# Reading an antibody interface on an Lrp/AsnC regulator

The target, an Lrp/AsnC family transcriptional regulator from the TACK group (possibly a single domain of it): MQNMKALALIRIKGQSSPQKGIQAILKVQGVEMAFPVFGRFDAVALLSAENLEKLKETVLKIRAVEGVKKTETLIQV

The starting antibody Fv: VH: QVQLQESGPGLVKPSETLSLTCTVSGGYDSGHLDSWIRQPPGKGLEWIGYILFKIIISYNPSLRSRVTISVDTSKNQFSLKLSSVTAADTAVYYCARDPVTKKRPSVTFDIWGQGTMVTVSS VL: DIQMTQSPSSLSASVGDRVTITCQASQDILKFLNWYQQKPGKAPKLLIYDTTKRPTGVPSRFSGSGSGTDFTFTISSLQPEDIATYYCQQSLTGVNTFGLGTKVDIK

This is the structural model for those sequences.
């Protein structure tokens, strides 16, 4: 089975620039890309994991980044 | 090699809706970010908006009230609608792609179509 | 909301000259800055991303530097085929803003 892919939609505590949060998110194992978006969420991250349990670990590490308020995960089937 | 090609009417009347389509050669998948960017004659580039993974849309705030971007994967296309056009919307319209293959914190426009001129004239 | 001030608006230089273009952001954009070349009648081409990185196939005479609010694009030895307009672009907030461009001509 190839790696699972997912999108994390990330709300970062309101600052004029969320770039510190995004750079911290990029350092999390399993994050392939992350960049800002405009709208209901502040950032999006592309996740890759070998299985669902590793994916959950990656999401938990993202949620632990300072300033992250909320995440929603969309899994690609 | 992914290629992008813009199509649509070259002439649009004021107050009507500008409608353009970008066709992607080689199929349309969900692992990329597709944008519309325009350039008035003799002027600079203005980002209009993008659609990411067919789901997440971001628009230039100055145009947001008039812009809709959508995707039709069955036709390997994504589209721009810009409503209530005026002469100020006369421009070359480009579609562009970030293939989302490099780990980085920002959007780039790596692949561009050739552009299509749209004139708004009464 | 971020303004990009690009300087100069135009320049002329001789083949072989070192050419420098600057881009200043109205607020700190870290390294979220890209550079594009647009030749007359053509679509733009990405030359530099994330301030300093070159895509495959872009000649090494093109380089970028800077951080924060002040960024520089350099052509180390200008070639006749480098006649173009050059644009900076930032994407810090998910709103992508281009500079107004720098037109480069040969004397």
């Amino acid at each position: 089975m190839q790696n699972m892919k997912a999108l994390a939609l990330i709300r970062i505590k309101g600052q004029s620039s969320p770039q510190k949060g995004i750079q911290a998110i990029l350092k999390v194992q399993g994050v392939e890309m992350a960049f800002p978006v405009f709208g209901r969420f502040d950032a999006v991250a592309l996740l890759s994991a070998e299985n669902l349990e590793k994916l959950k670990e990656t999401v938990l590490k993202i949620r632990a980044v300072e300033g992250v308020k909320k995440t929603e995960t969309l899994i690609q089937v | 090699q992914v290629q992008l090609q813009e199509s649509g009417p070259g002439l649009v009347k004021p107050s009507e809706t500008l409608s353009l389509t970008c066709t992607v050669s080689g199929g349309y998948d969900s692992g990329h970010l597709d944008s519309w960017i325009r350039q008035p004659p003799g002027k600079g580039l203005e980002w209009i908006g993008y659609i990411l993974f067919k789901i997440i849309i971001s628009y230039n705030p100055s145009l947001r009230s008039r812009v809709t971007i959508s995707v039709d994967t069955s036709k390997n296309q994504f589209s721009l609608k810009l409503s209530s056009v005026t002469a100020a919307d006369t421009a070359v319209y480009y579609c562009a792609r970030d293939p989302v293959t490099k780990k980085r914190p920002s959007v780039t426009f790596d692949i561009w179509g050739q552009g299509t001129m749209v004139t708004v004239s009464s | 909301d971020i303004q990009m001030t690009q300087s100069p608006s135009s320049l002329s230089a001789s083949v072989g000259d070192r050419v420098t273009i600057t881009c200043q952001a109205s607020q700190d954009i870290l390294k979220f800055l890209n550079w594009y070349q647009q030749k007359p009648g053509k679509a733009p081409k990405l030359l530099i991303y994330d301030t300093t990185k070159r895509p495959t196939g872009v000649p090494s005479r093109f380089s970028g530097s800077g951080s924060g609010t002040d960024f520089t694009f350099t052509i180390s030895s200008l070639q006749p085929e480098d006649i173009a307009t050059y644009y900076c672009q930032q994407s810090l907030t998910g709103v992508n803003t281009f500079g107004l461009g720098t037109k480069v001509d040969i004397k």

Antibody residues are marked HC (heavy chain) or LC (light chain), and unmarked residues belong to the target. Numbering is sequential along each chain.

The site centred on a hydrophobic face formed by strand residues Leu7, Leu9, Met33, Phe35, Val44 and Leu46. Beside it lay Pro36, a loop carrying Val37 and Phe38, and a helix bearing Gln19, Gln23 and Leu26. The HC loops covered the strands and reached Leu26, while the LC met Gln19 and Phe38. All structures and outcomes here are predictions, with no binding measurements behind them.

Each round edited the parent, the best design up to that point.

## Round 1

The edit was LC Ser91→Arg, at a serine that only grazed Pro36. The variant ranked lower and had no reliable pose. Arginine may have been too long for the space, or its charge costly to bury.

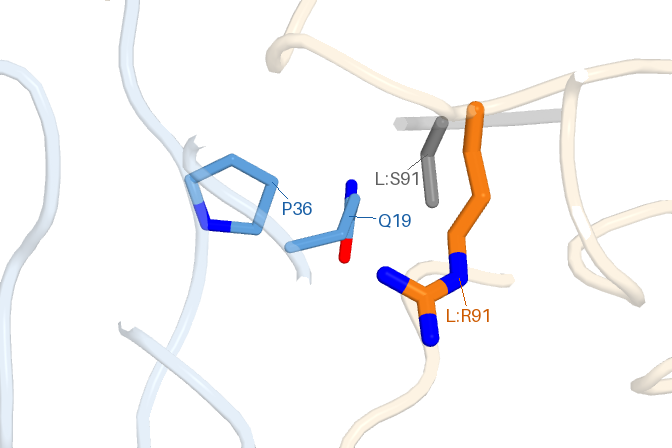
LC Ser91→Arg near Gln19 and Pro36, with the old side chain gray, the new one orange and target residues blue. These views use one predicted model apiece and draw its polar contacts as dashes; the text counts only contacts that most of the models share.

## Round 2

HC Leu33→Ile + HC Leu52→Glu + HC Val100→Ile changed residues that lay against Phe35, Phe35 and Val44, and Met33, respectively. The combination was predicted to be severely damaging, and no dependable pose emerged. A carboxylate on the hydrophobic face is the likeliest cause, though the edits were not separated.

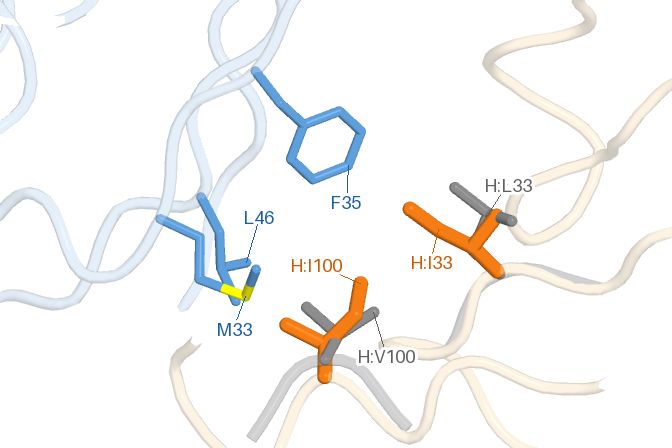
HC Val100→Ile and HC Leu33→Ile, laid onto the parent's pose, with Met33, Phe35 and Leu46.

## Round 3

HC Phe53→Ala removed a ring that rested on Leu7 and Leu46. This design ranked lower and could not be placed with confidence. A methyl group probably could not cover both leucines.

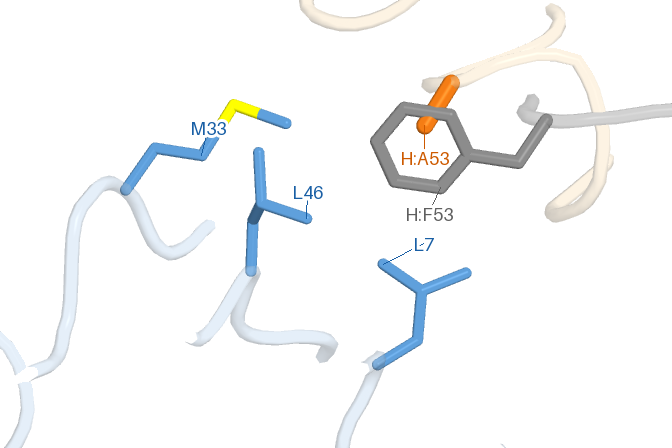
HC Phe53→Ala beside Leu7, Met33 and Leu46.

## Round 4

Next came HC Pro105→Ser + LC Leu92→Met + LC Val95→Leu, whose original residues touched Leu26, Gln19 and Phe38, respectively. The set was predicted to be advantageous, and the variant became the parent.

HC Ser105 hydrogen-bonded to Gln19 and Gln23, LC Met92 contacted Ser17 and Gln19, and LC Leu95 stayed on Phe38. Elsewhere, HC Phe53 gained Phe35, while HC Lys103 stopped packing against Leu26. A hydroxyl suits the helix's glutamine amides, which may have helped, but no single edit can take the credit.

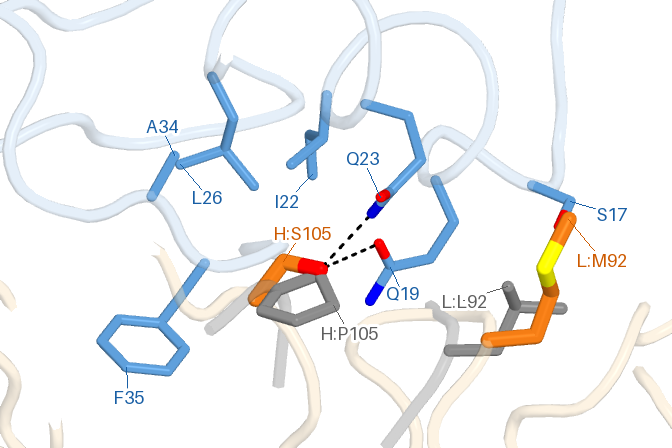
HC Pro105→Ser and LC Leu92→Met with Ser17, Gln19, Gln23, Leu26 and their neighbours.

## Round 5

This round tested HC Gly31→Tyr + HC Ile56→Val + LC Met92→Phe. The glycine had no lasting contact, the isoleucine covered Leu7, Leu9 and Val44, and the methionine met Ser17 and Gln19. The variant ranked lower.

HC Tyr31 reached Lys5 and Leu46, but HC Val56 only skimmed Leu9 and Val44, and LC Phe92 kept just Gln19. HC Tyr50 lost its hydrogen bond to Pro36, and HC Phe53 left Met33 and Phe35. These losses plausibly outweighed the gains, whichever edit caused them.

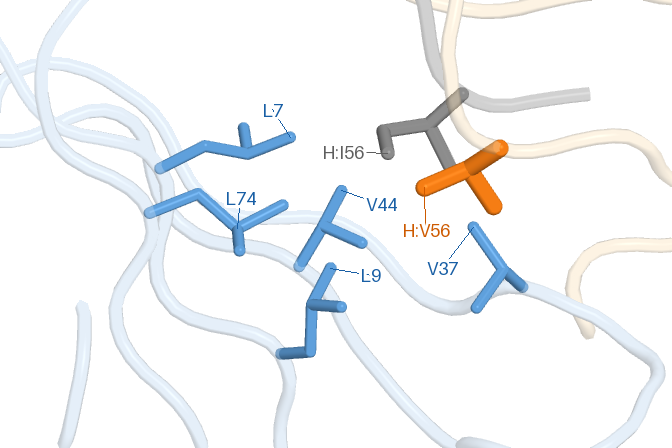
HC Ile56→Val among Leu7, Leu9, Val37, Val44 and Leu74.

## Round 6

HC Arg104→Ser replaced a residue whose backbone hydrogen-bonded to that of Ala34. The design ranked far lower.

The serine merely brushed Leu26 and Ala34, and HC Ser58 lost its hold on Val37 and Phe38. Since serine has the same backbone groups, the arginine side chain may have helped position the loop for pairing with the strand.

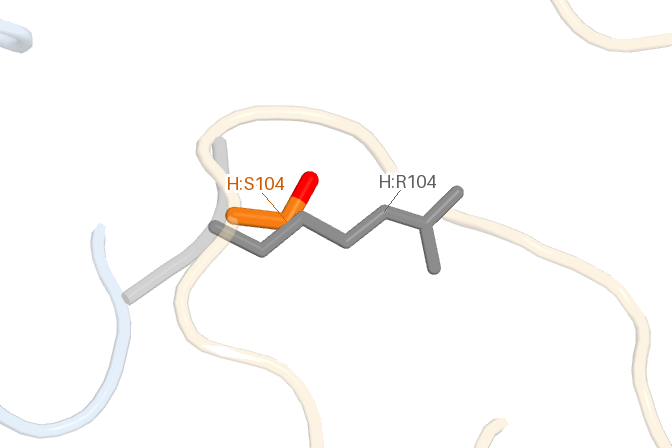
HC Arg104→Ser, with no target residue near enough to draw.

## Round 7

HC Ser105→Gly changed the residue that hydrogen-bonded to Gln19 and Gln23. It was predicted to be damaging.

The pose shifted: the glycine paired with the backbone of Glu32, and HC Phe53 came off Met33, Phe35 and Val44. Losing the hydroxyl and gaining flexibility probably released the loop from the helix.

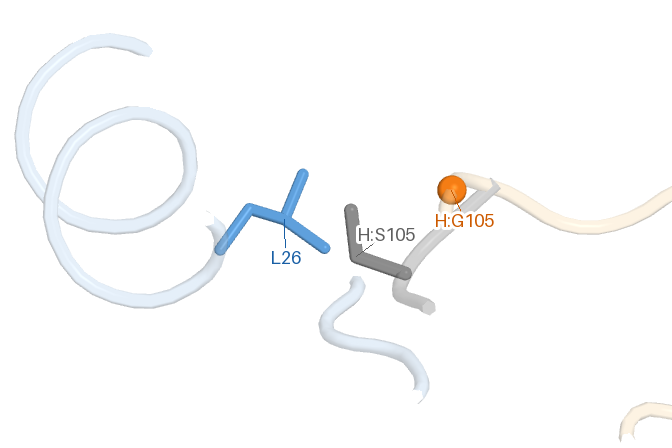
HC Ser105→Gly near Leu26, with the parent laid onto the new pose.

## Round 8

The edits were HC Thr101→Arg + LC Met92→Phe + LC Gly94→Ala. The threonine grazed Met33, the methionine contacted Ser17 and Gln19, and the glycine scarcely reached Pro36. The variant ranked higher and became the parent.

LC Ala94 nestled against Pro36, Val37 and Phe38, and HC Trp47 also met Phe38. LC Phe92 retained the methionine's contacts and added a backbone hydrogen bond to Ser17, while HC Arg101 remained peripheral. The alanine methyl plausibly filled a small hydrophobic gap, although its contribution was not isolated.

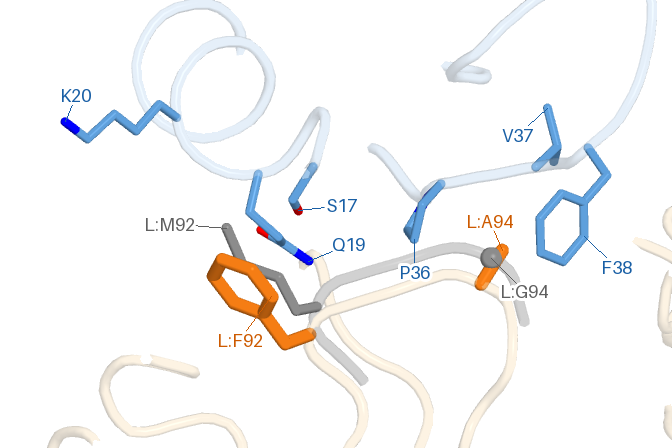
LC Met92→Phe and LC Gly94→Ala with Ser17, Gln19, Lys20, Pro36, Val37 and Phe38.

## Round 9

HC Ile56→Val, now alone, shortened the side chain lying on Leu7, Leu9 and Val44. It was predicted to be tolerated, ranking about level, and the parent kept isoleucine.

Valine touched those residues and Val37 only lightly. Close packing here therefore seemed dispensable, suggesting that this edit alone did not explain round 5.

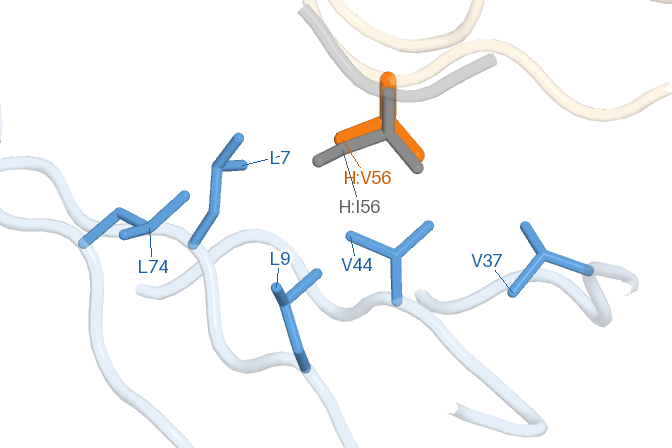
HC Ile56→Val facing Leu7, Leu9, Val37, Val44 and Leu74.

## Round 10

LC Phe32→Asn exchanged a ring lying against Gln19 for a small amide. The result ranked below the parent.

The asparagine hydrogen-bonded to Gln19, but HC Lys103 lost its backbone pairing with Glu32. A hydrogen bond must compete with water, and this one may not have repaid the lost packing.

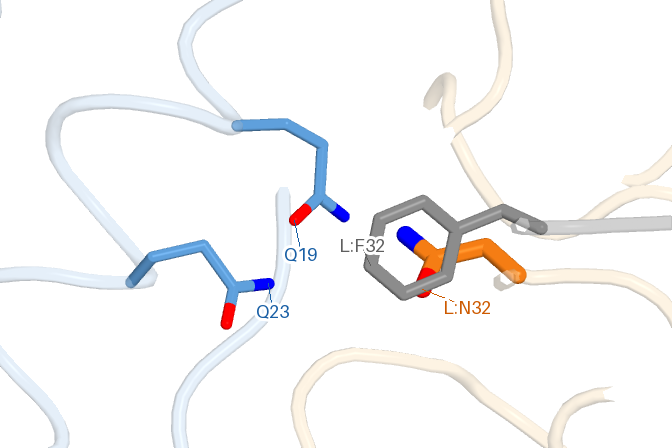
LC Phe32→Asn beside Gln19 and Gln23.

## Round 11

This variant carried HC Ser58→Met + HC Arg101→Ile + LC Ala94→Ile. The serine had touched Val37 and hydrogen-bonded to the Phe38 backbone, the arginine had brushed Met33, and the alanine had fitted against Pro36, Val37 and Phe38. It ranked far lower, with no trustworthy pose. Two larger side chains probably crowded the same target loop, though individual effects are unknown.

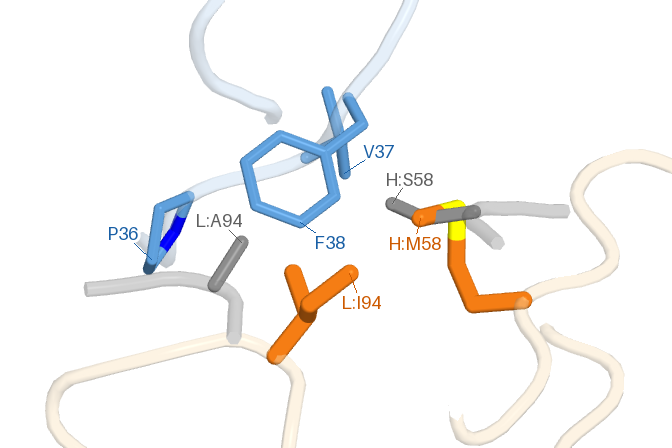
LC Ala94→Ile and HC Ser58→Met around Pro36, Val37 and Phe38.

## Round 12

HC Ser58→Asp + HC Lys103→Ile + HC Arg104→Leu altered residues hydrogen-bonded to the target's backbone: serine at Phe38, lysine at Leu26, Val31 and Glu32, and arginine at Ala34. Together they were predicted to be highly damaging.

No reliable pose was available to assign blame. However, isoleucine lacks lysine's hydrogen-bonding amino group, and aspartate would bring charge beside a hydrophobic loop, so either could have contributed.

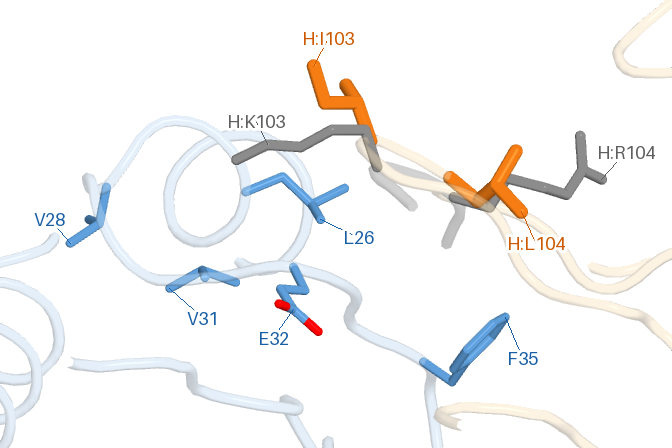
HC Lys103→Ile and HC Arg104→Leu with Leu26, Val28, Val31, Glu32 and Phe35.

## Round 13

HC Phe53→Ala was repeated on a parent whose ring now spanned Leu7, Met33, Phe35, Val44 and Leu46. It again ranked lower.

Alanine retained only Leu7, and HC Leu52 lost Phe35. The broad hydrophobic face apparently called for a large side chain here.

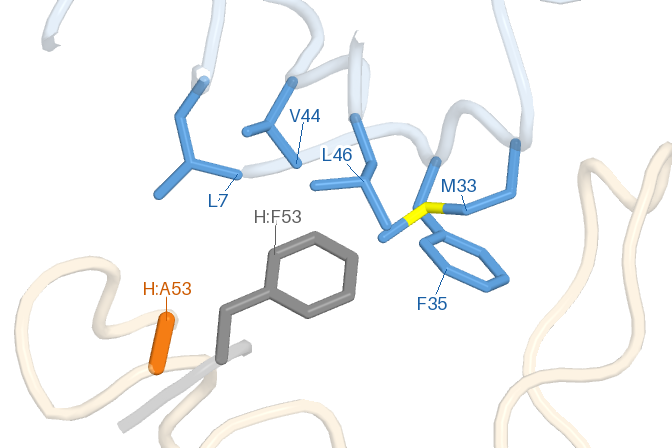
HC Phe53→Ala over Leu7, Met33, Phe35, Val44 and Leu46.

## Round 14

LC Thr93→Met lengthened a residue in faint contact with Ser16, Ser17 and Pro36. The design ranked far below the parent.

Methionine settled on Pro36, but the pose moved, separating HC Trp47 from Phe38 and breaking the bond from HC Tyr50 to Pro36. Making room for it probably displaced the antibody: light contact need not mean spare space.

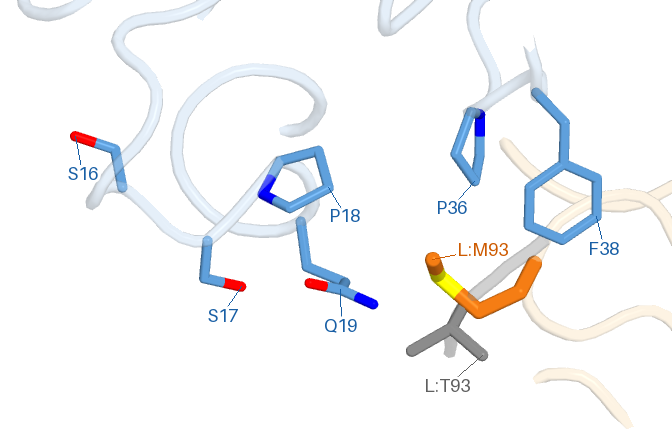
LC Thr93→Met near Ser16, Ser17, Pro18, Gln19, Pro36 and Phe38.

## Round 15

HC Leu33→Met + HC Tyr50→Leu + HC Phe53→Val changed a Phe35 contact, the hydrogen-bond partner of Pro36, and the ring spanning the strands. The trio was predicted to be severely damaging and gave no convincing pose. Losing both aromatic residues is a plausible cause, but the methionine cannot be cleared.

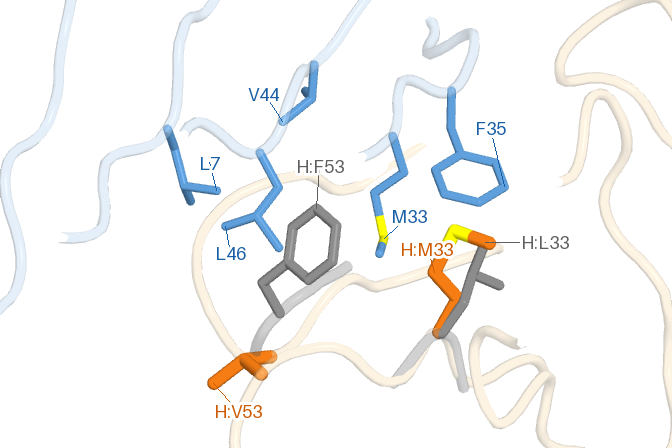
HC Phe53→Val and HC Leu33→Met, laid onto the parent's pose, with Leu7, Met33, Phe35, Val44 and Leu46.

## Round 16

HC Leu33→Gln put a polar side chain where leucine had rested on Phe35. It was predicted to be advantageous and was kept.

Glutamine still lay against Phe35, which gained contact with HC Val107 and lost it with HC Val100. Its methylenes may have preserved packing while the amide faced water, but the contacts do not clearly explain the gain.

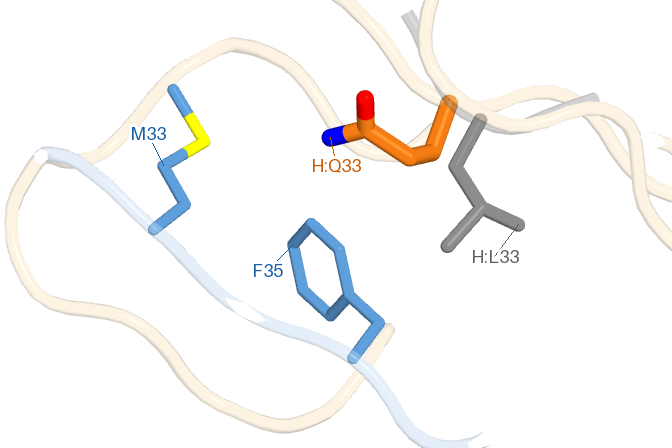
HC Leu33→Gln beside Met33 and Phe35.

## What this target wants

The best design came from round 16 and ranked far higher than the start, with a confidently predicted interface. It carried HC Leu33→Gln + HC Thr101→Arg + HC Pro105→Ser + LC Leu92→Phe + LC Gly94→Ala + LC Val95→Leu.

Its sequence: VH: QVQLQESGPGLVKPSETLSLTCTVSGGYDSGHQDSWIRQPPGKGLEWIGYILFKIIISYNPSLRSRVTISVDTSKNQFSLKLSSVTAADTAVYYCARDPVRKKRSSVTFDIWGQGTMVTVSS VL: DIQMTQSPSSLSASVGDRVTITCQASQDILKFLNWYQQKPGKAPKLLIYDTTKRPTGVPSRFSGSGSGTDFTFTISSLQPEDIATYYCQQSFTALNTFGLGTKVDIK

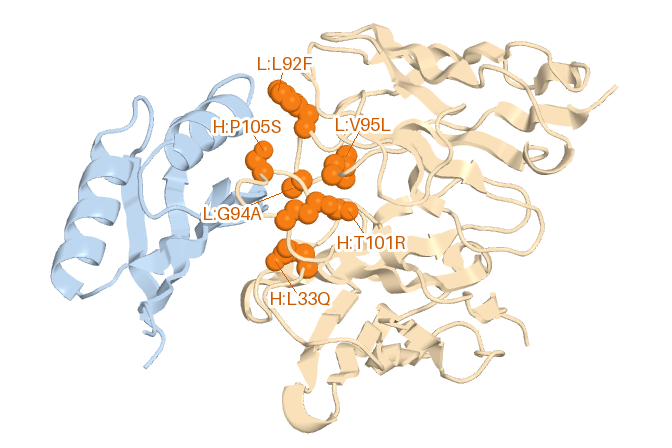
The final complex, with the target pale blue, the antibody pale orange and side chains that differ from the start as orange spheres.

On the strands, the predictions favored hydrophobic cover from the large ring of HC Phe53, supported by HC Leu52 and either isoleucine or valine at HC position 56. Beside Phe35, HC Gln33 was preferred to leucine.

Around that face, they favored hydrogen bonds from HC Tyr50, HC Ser58, HC Lys103 and HC Arg104 to the target's backbone, and from HC Ser105 to the helix glutamines. They also preferred the ring of LC Phe32 against Gln19. LC Phe92 and compact LC Ala94 completed the contacts, though both arrived in a combination.

The predictions argued against trimming HC Phe53, HC Arg104, HC Ser105 or LC Phe32, and against long side chains at LC positions 91 and 93. Less certainly, since these edits came in groups, they disfavored acids at HC positions 52 and 58 and extra bulk at HC position 58 and LC position 94.